A minibinder against a GNAT family acetyltransferase from Bacilli

Target sequence: MKDYLLFSLSELLDEYEEGEVNEKLKKFKCDKEKDLESFLHYSACAYELNGLGRTFLFLDQELLKQDDFVVMGFFTIAQTSYDISEMSKKKRRKVLGSSVPGRDSLNSFPAFLIGQLGRSDYYTSHDIPGYKMLHECYLRLKEVSKMIGGKHVILECRECMFEKFYKNQGFKKITNELSSKGLYTLYIKIEFSELLPE

Starting binder sequence: QAEREAREERDRRARRILRFQVLALEQGQHDARNVAAVALQALAEIVRISDGSDDEELRELRRRLRRHLSDDELEAFDRI

In silico complex, binder last:
Amino acid sequence: MKDYLLFSLSELLDEYEEGEVNEKLKKFKCDKEKDLESFLHYSACAYELNGLGRTFLFLDQELLKQDDFVVMGFFTIAQTSYDISEMSKKKRRKVLGSSVPGRDSLNSFPAFLIGQLGRSDYYTSHDIPGYKMLHECYLRLKEVSKMIGGKHVILECRECMFEKFYKNQGFKKITNELSSKGLYTLYIKIEFSELLPE
Amino acid sequence: QAEREAREERDRRARRILRFQVLALEQGQHDARNVAAVALQALAEIVRISDGSDDEELRELRRRLRRHLSDDELEAFDRI
């Protein structure tokens, strides 16, 4: 595994001018997931500065020591409310659990959103494994959960990514059908108090 | 004048790197086995930067770094 340091985009913006940060972010390549590439190129700084979420960047530690920040991978997190007004009682029990008060009358539930999660084309899964990036994401969500609660993590992904990665990470489908954009919505319920730092 | 500006830019970059290193240490981003080595490297860099000229930022970074080292490690470093 290649050595990395993980910083928020806000922490980089404290040290570098926004124009310089944007120049470096535009070097990120992800041909398999053009939406991820486009987000870093055009949206990440604006989202950070407007409080629409948090972007966390895995920086190549070797290059950072030379004052050259290079993104190995990144994720974004936000708080959201997921609409369950049309969910069956059976699905509500499966997703929320059997001990949730008023489960059958809720219109929505609070969840953490992983909006983006991806690796640069310049790095391999041996350099930075997907499960390592996801674990670092969970550690940040653990800190948020100490302040506002929350156990559900949701995301959208392409069908191939569910089978290739998220299924093995314990995610389950909320939706059984792909959206019009070809995406599943997935969830996982995490007991953050049991999450280990490594 | 050009040489002075180049030195100032090198010092600015070195301090930025130190700030990232200190932040990473405080956030627990290093394997426990490597914490001392990272902290000692950062302290050595402060010595290099503060060649007879020390300010509040470097004193604060030094203080934050020394918290990650044992008394024995500090004693060994201070002998250099």

Nothing here has been tested at the bench: all structures and effects on binding are computed.

The first design makes the edit Ala24→Gly in the binder's first helix, where the alanine rests against the target's Leu5. With glycine in place, predicted binding is far weaker than for the starting sequence, and no reliable complex emerges. Losing the methyl group probably costs both a hydrophobic contact and some helix stability. The starting sequence remains the working design.

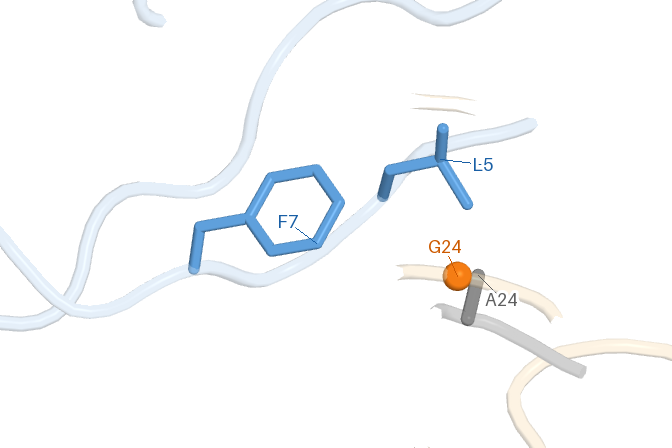
Ala24→Gly near the target's Leu5 and Phe7, with the old side chain in gray, the new one in orange and target residues in blue. The close-ups each come from a single predicted structure, whose polar contacts are dashed; some don't hold up in repeat predictions, and the text doesn't count them.

Ile17→Val changes a residue on the same helix that lies against the target's Lys65 and Asp67. The predicted outcome is a gain of affinity, and the edit joins the working design. Valine touches the same residues, so the contacts do not explain the gain, though a shorter branched side chain may fit more comfortably.

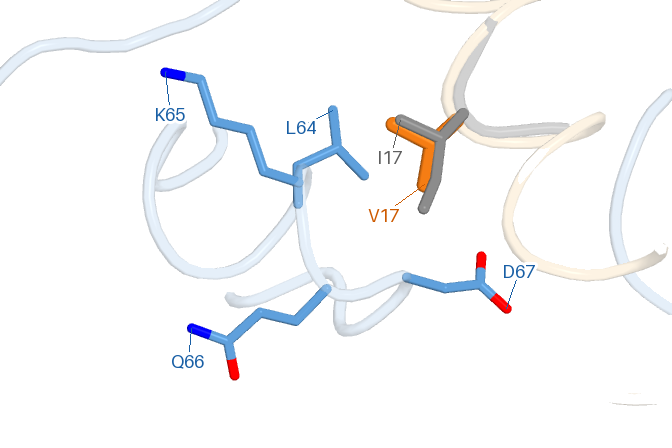
Ile17→Val with the target's Leu64, Lys65, Gln66 and Asp67.

Phe20→Tyr adds a hydroxyl to a binder ring that sits among the target's Phe7, Leu12, Glu15, Tyr16 and Leu64. If this edit is built in, the target is expected to find the binder a much looser partner. Tyrosine keeps Tyr16 and Leu64 and reaches Phe69, but leaves the others, while the binder's Arg16 loses its hold on Glu15. The largely hydrophobic pocket probably cannot take the hydroxyl without the helix shifting.

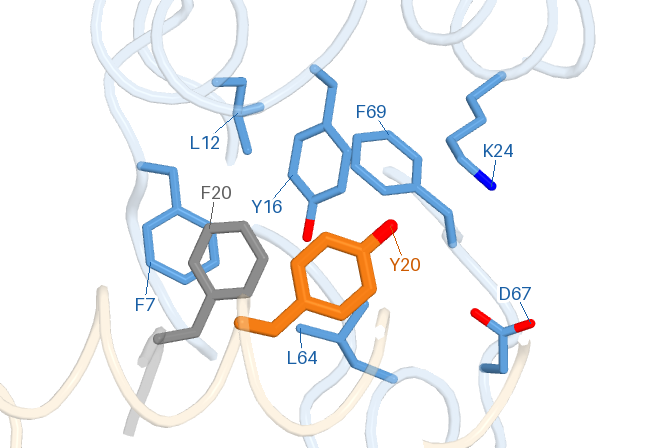
Phe20→Tyr with the target's Phe7, Leu12, Tyr16, Lys24, Leu64, Asp67 and Phe69.

Val17→Arg puts a long, positive side chain where the binder's valine meets the target's Lys65 and Asp67. With arginine there, modelled binding is far weaker than for the working design. It touches Lys65 but no longer Asp67, and the binder's Arg16 loses its hydrogen bond to the target's Glu15 backbone. Extra bulk and a like charge beside Lys65 are plausible causes.

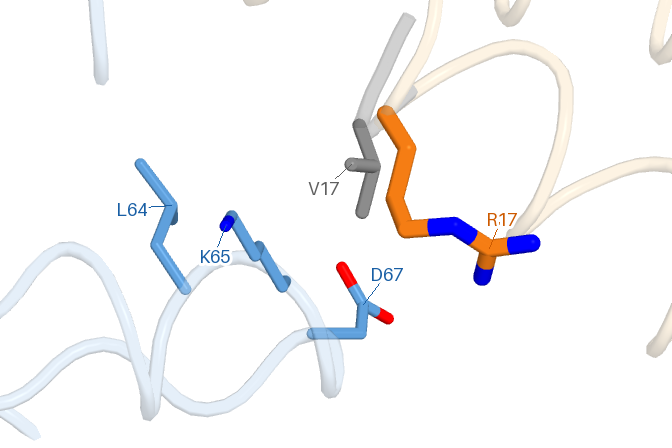
Val17→Arg with the target's Leu64, Lys65 and Asp67.

Gln29→Leu alters the loop after the binder's first helix, where glutamine lies against the target's Leu6 and hydrogen-bonds to its backbone. The prediction is a large loss of affinity, with no dependable placement of the binder. Leucine's side chain cannot form hydrogen bonds, which suggests that the amide helps fasten this loop to the target's strand.

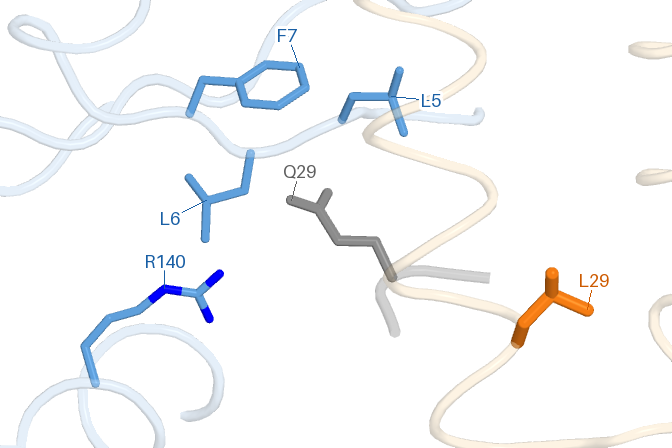
Gln29→Leu, overlaid on the earlier design's pose, with the target's Leu5, Leu6, Phe7 and Arg140.

The next design pairs Leu23→Ser with Gln29→Ile. The binder's Leu23 covers the target's Phe7 and Glu11, and Gln29 holds the Leu6 backbone. Given these edits, the target is predicted to find the binder a far looser partner, and the model cannot settle on a complex. Serine offers little to cover an aromatic ring and isoleucine lacks the amide, so either could be responsible.

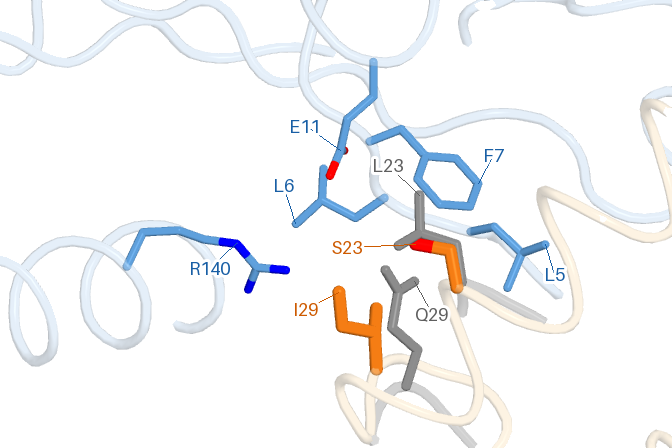
Gln29→Ile and Leu23→Ser, overlaid on the earlier design's pose, with the target's Leu5, Leu6, Phe7, Glu11 and Arg140.

Arg13→His comes with Ala24→Val, both in the first helix. The arginine forms a salt bridge with the target's Asp67, and the alanine touches Leu5. With both edits in place, computed binding is much weaker than for the working design, and the docking is uncertain. Histidine is shorter and mostly neutral, so it probably cannot keep the bridge, while valine may crowd Leu5. Their effects cannot be separated.

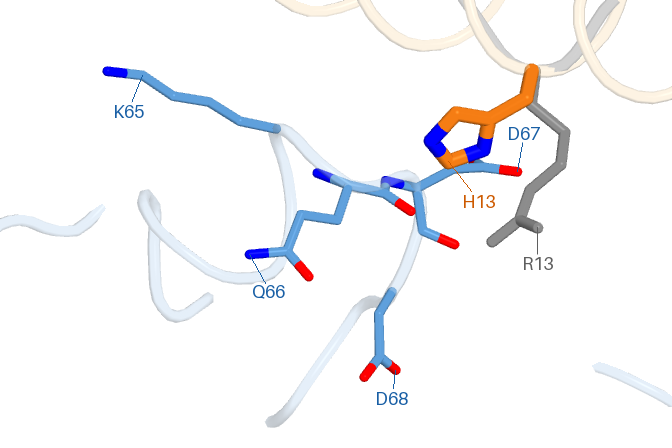
Arg13→His, overlaid on the earlier design's pose, with the target's Lys65, Gln66, Asp67 and Asp68.

Val17→Asp and Ala24→Met together replace the binder's small contacts with the target's Lys65 and Asp67 and with Leu5, respectively. The predicted outcome is a steep drop in affinity, without a trustworthy structure. Aspartate would bring negative charge close to Asp67, and methionine may be too long for the space beside Leu5, but neither is tested alone.

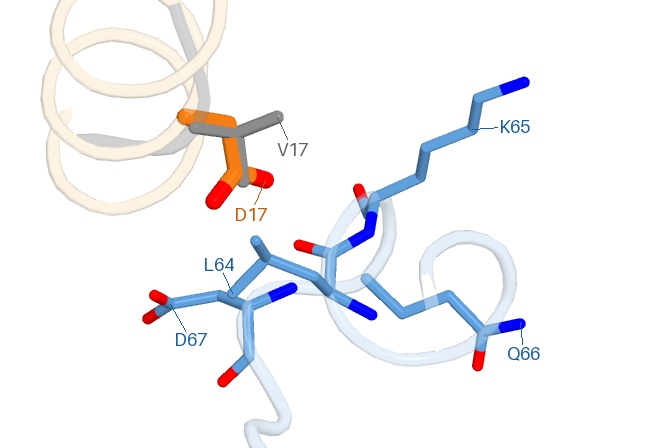
Val17→Asp, overlaid on the earlier design's pose, with the target's Leu64, Lys65, Gln66 and Asp67.

Phe20→Asn and Gln29→Met change the binder's ring in the target's pocket around Phe7, Tyr16 and Leu64, and its amide at Leu6. Engineered this way, the binder is expected to be a far looser partner, and it finds no convincing position. A small polar group seems ill suited to the pocket, and methionine cannot stand in for the amide. Both may contribute.

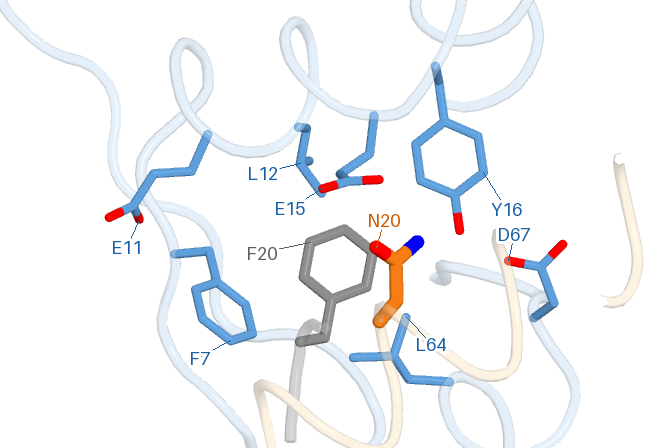
Phe20→Asn, overlaid on the earlier design's pose, with the target's Phe7, Glu11, Leu12, Glu15, Tyr16, Leu64 and Asp67.

Phe20→Leu is combined with Gln21→His, exchanging the binder's pocket residue and a neighbor that only grazes the target's Lys65. With these in place, predicted binding is about the same as for the working design, which stays unchanged. Leucine keeps the ring's contacts except Leu12, and histidine lies against Leu5, Leu64 and Lys65. The binder's Arg16 trades its hydrogen bond to the Glu15 backbone for a salt bridge with the target's Glu20, and Ala24 reaches Phe7. Gains and losses may simply cancel.

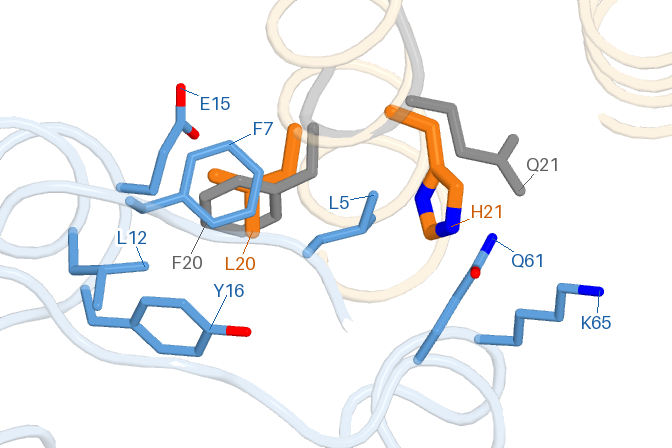
Phe20→Leu and Gln21→His with the target's Leu5, Phe7, Leu12, Glu15, Tyr16, Gln61 and Lys65.

Arg16→Met replaces a binder residue that lies along the target's Glu15 and Tyr16, hydrogen-bonds to the Glu15 backbone and forms a salt bridge with Asp67. The model predicts a large loss of affinity and gives no reliable arrangement. Methionine retains much of the length, so this acidic patch probably needs the charged, hydrogen-bonding tip.

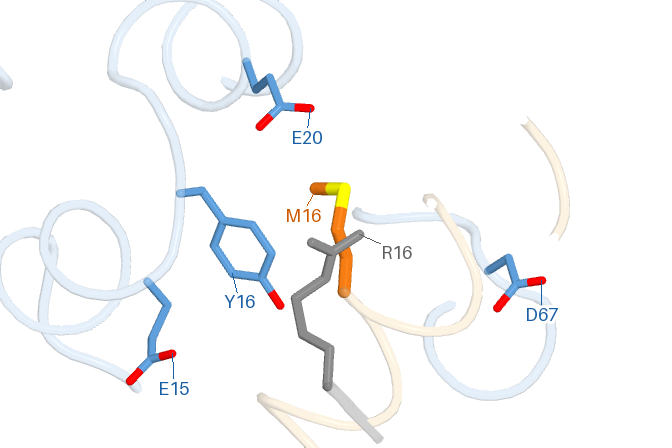
Arg16→Met with the target's Glu15, Tyr16, Glu20 and Asp67.

Arg16→Thr and Ala24→Ser put short hydroxyl-bearing side chains in place of the binder's link to the target's Glu15 and Asp67 and its methyl against Leu5. With these built in, the target is expected to find it a much looser partner, and the complex is poorly defined. Losing the arginine could suffice, as it does with methionine, so serine's share is unknown.

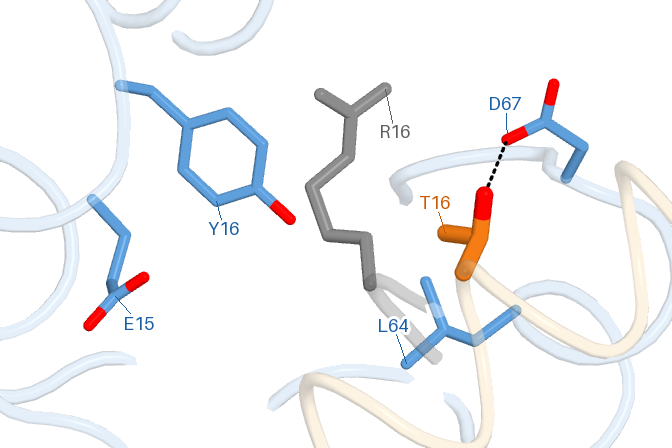
Arg16→Thr with the target's Glu15, Tyr16, Leu64 and Asp67.

Val17→Lys returns to the binder position against the target's Lys65 and Asp67. With lysine in place, computed binding is far weaker than for the working design, and no credible docking results. As with arginine, the likely trouble is a long, positive side chain beside Lys65, which nearby Asp67 does not offset.

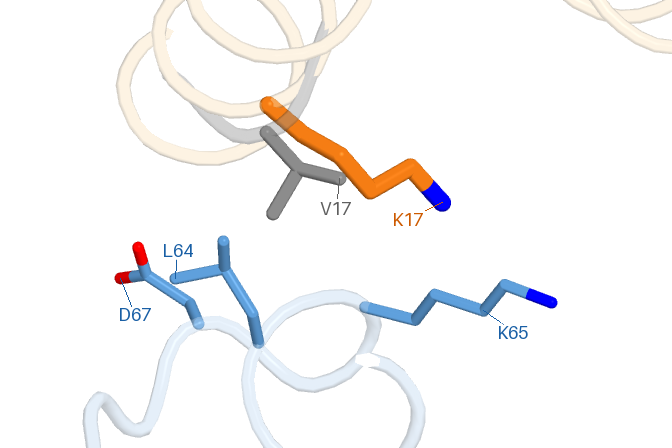
Val17→Lys with the target's Leu64, Lys65 and Asp67.

Arg19→Lys accompanies Phe20→Val. The binder's Arg19 forms a salt bridge with the target's Glu15, and Phe20 occupies the adjacent pocket. The predicted outcome is a large loss of affinity. Lysine hydrogen-bonds to the Glu15 backbone but makes no salt bridge, valine loses Leu12 and Glu15, and the binder's Leu23 leaves Glu11. An underfilled pocket, the missing bridge or both could account for it.

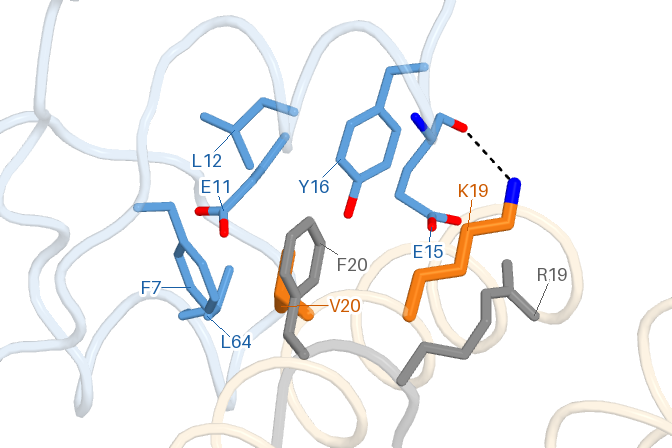
Phe20→Val and Arg19→Lys with the target's Phe7, Glu11, Leu12, Glu15, Tyr16 and Leu64.

Phe20→Leu, at the binder's pocket position, now comes with Ser53→Glu, in a loop with no lasting target contact. With this pair engineered in, the target is predicted to find the binder a tighter partner, and both edits are kept. Leucine again touches the target's Phe7, Glu15, Tyr16 and Leu64. The binder's Arg16 leaves Glu15 and bridges to the target's Glu20, Ala24 reaches Phe7, and Gln21 hydrogen-bonds to Gln61. Glu53 makes no steady contact either. Leucine may let the helix seat better, but it is never tried alone, so the gain belongs to the pair.

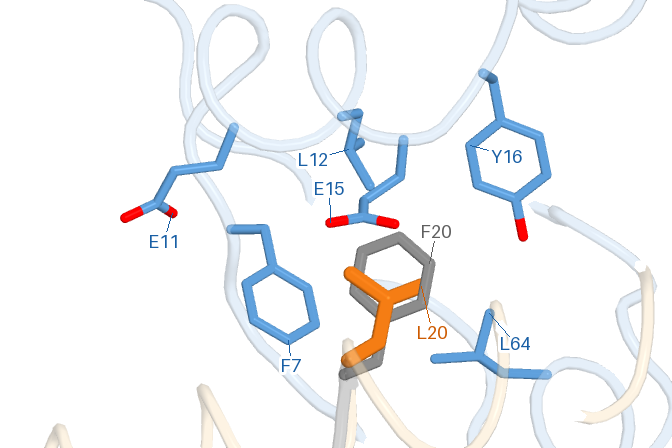
Phe20→Leu with the target's Phe7, Glu11, Leu12, Glu15, Tyr16 and Leu64.

The best design overall carries Ile17→Val, Phe20→Leu and Ser53→Glu. Its interface is modelled with confidence, and its predicted binding is far stronger than that of the starting sequence.

Final binder sequence: QAEREAREERDRRARRVLRLQVLALEQGQHDARNVAAVALQALAEIVRISDGEDDEELRELRRRLRRHLSDDELEAFDRI

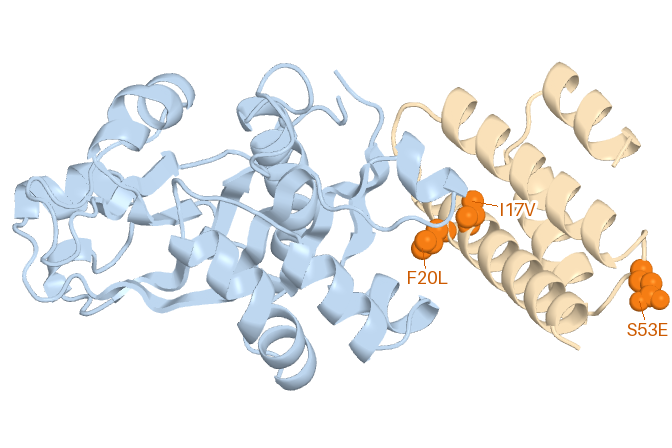
The final complex, with the target in pale blue, the binder in pale orange and the side chains that differ from the start as orange spheres.

For this target, the predictions favor a binder helix with a hydrophobic face and charged edges. Binder position 20 suits leucine or phenylalanine in the pocket around the target's Phe7, Tyr16 and Leu64, with Leu23 and Ala24 extending the cover over Phe7 and Leu5. Position 17 favors compact valine beside the target's Lys65. The binder's Arg16 pairs with the target's Glu20 and Asp67, and its Gln29 holds the Leu6 backbone. Arg13 and Arg19 bridge to the target's Asp67 and Glu15, although they, like Leu23, are only changed alongside other residues. The models disfavor long, positive side chains at binder position 17, tyrosine at 20, glycine at 24, and hydrophobic replacements for the hydrogen-bonding groups at 16 and 29.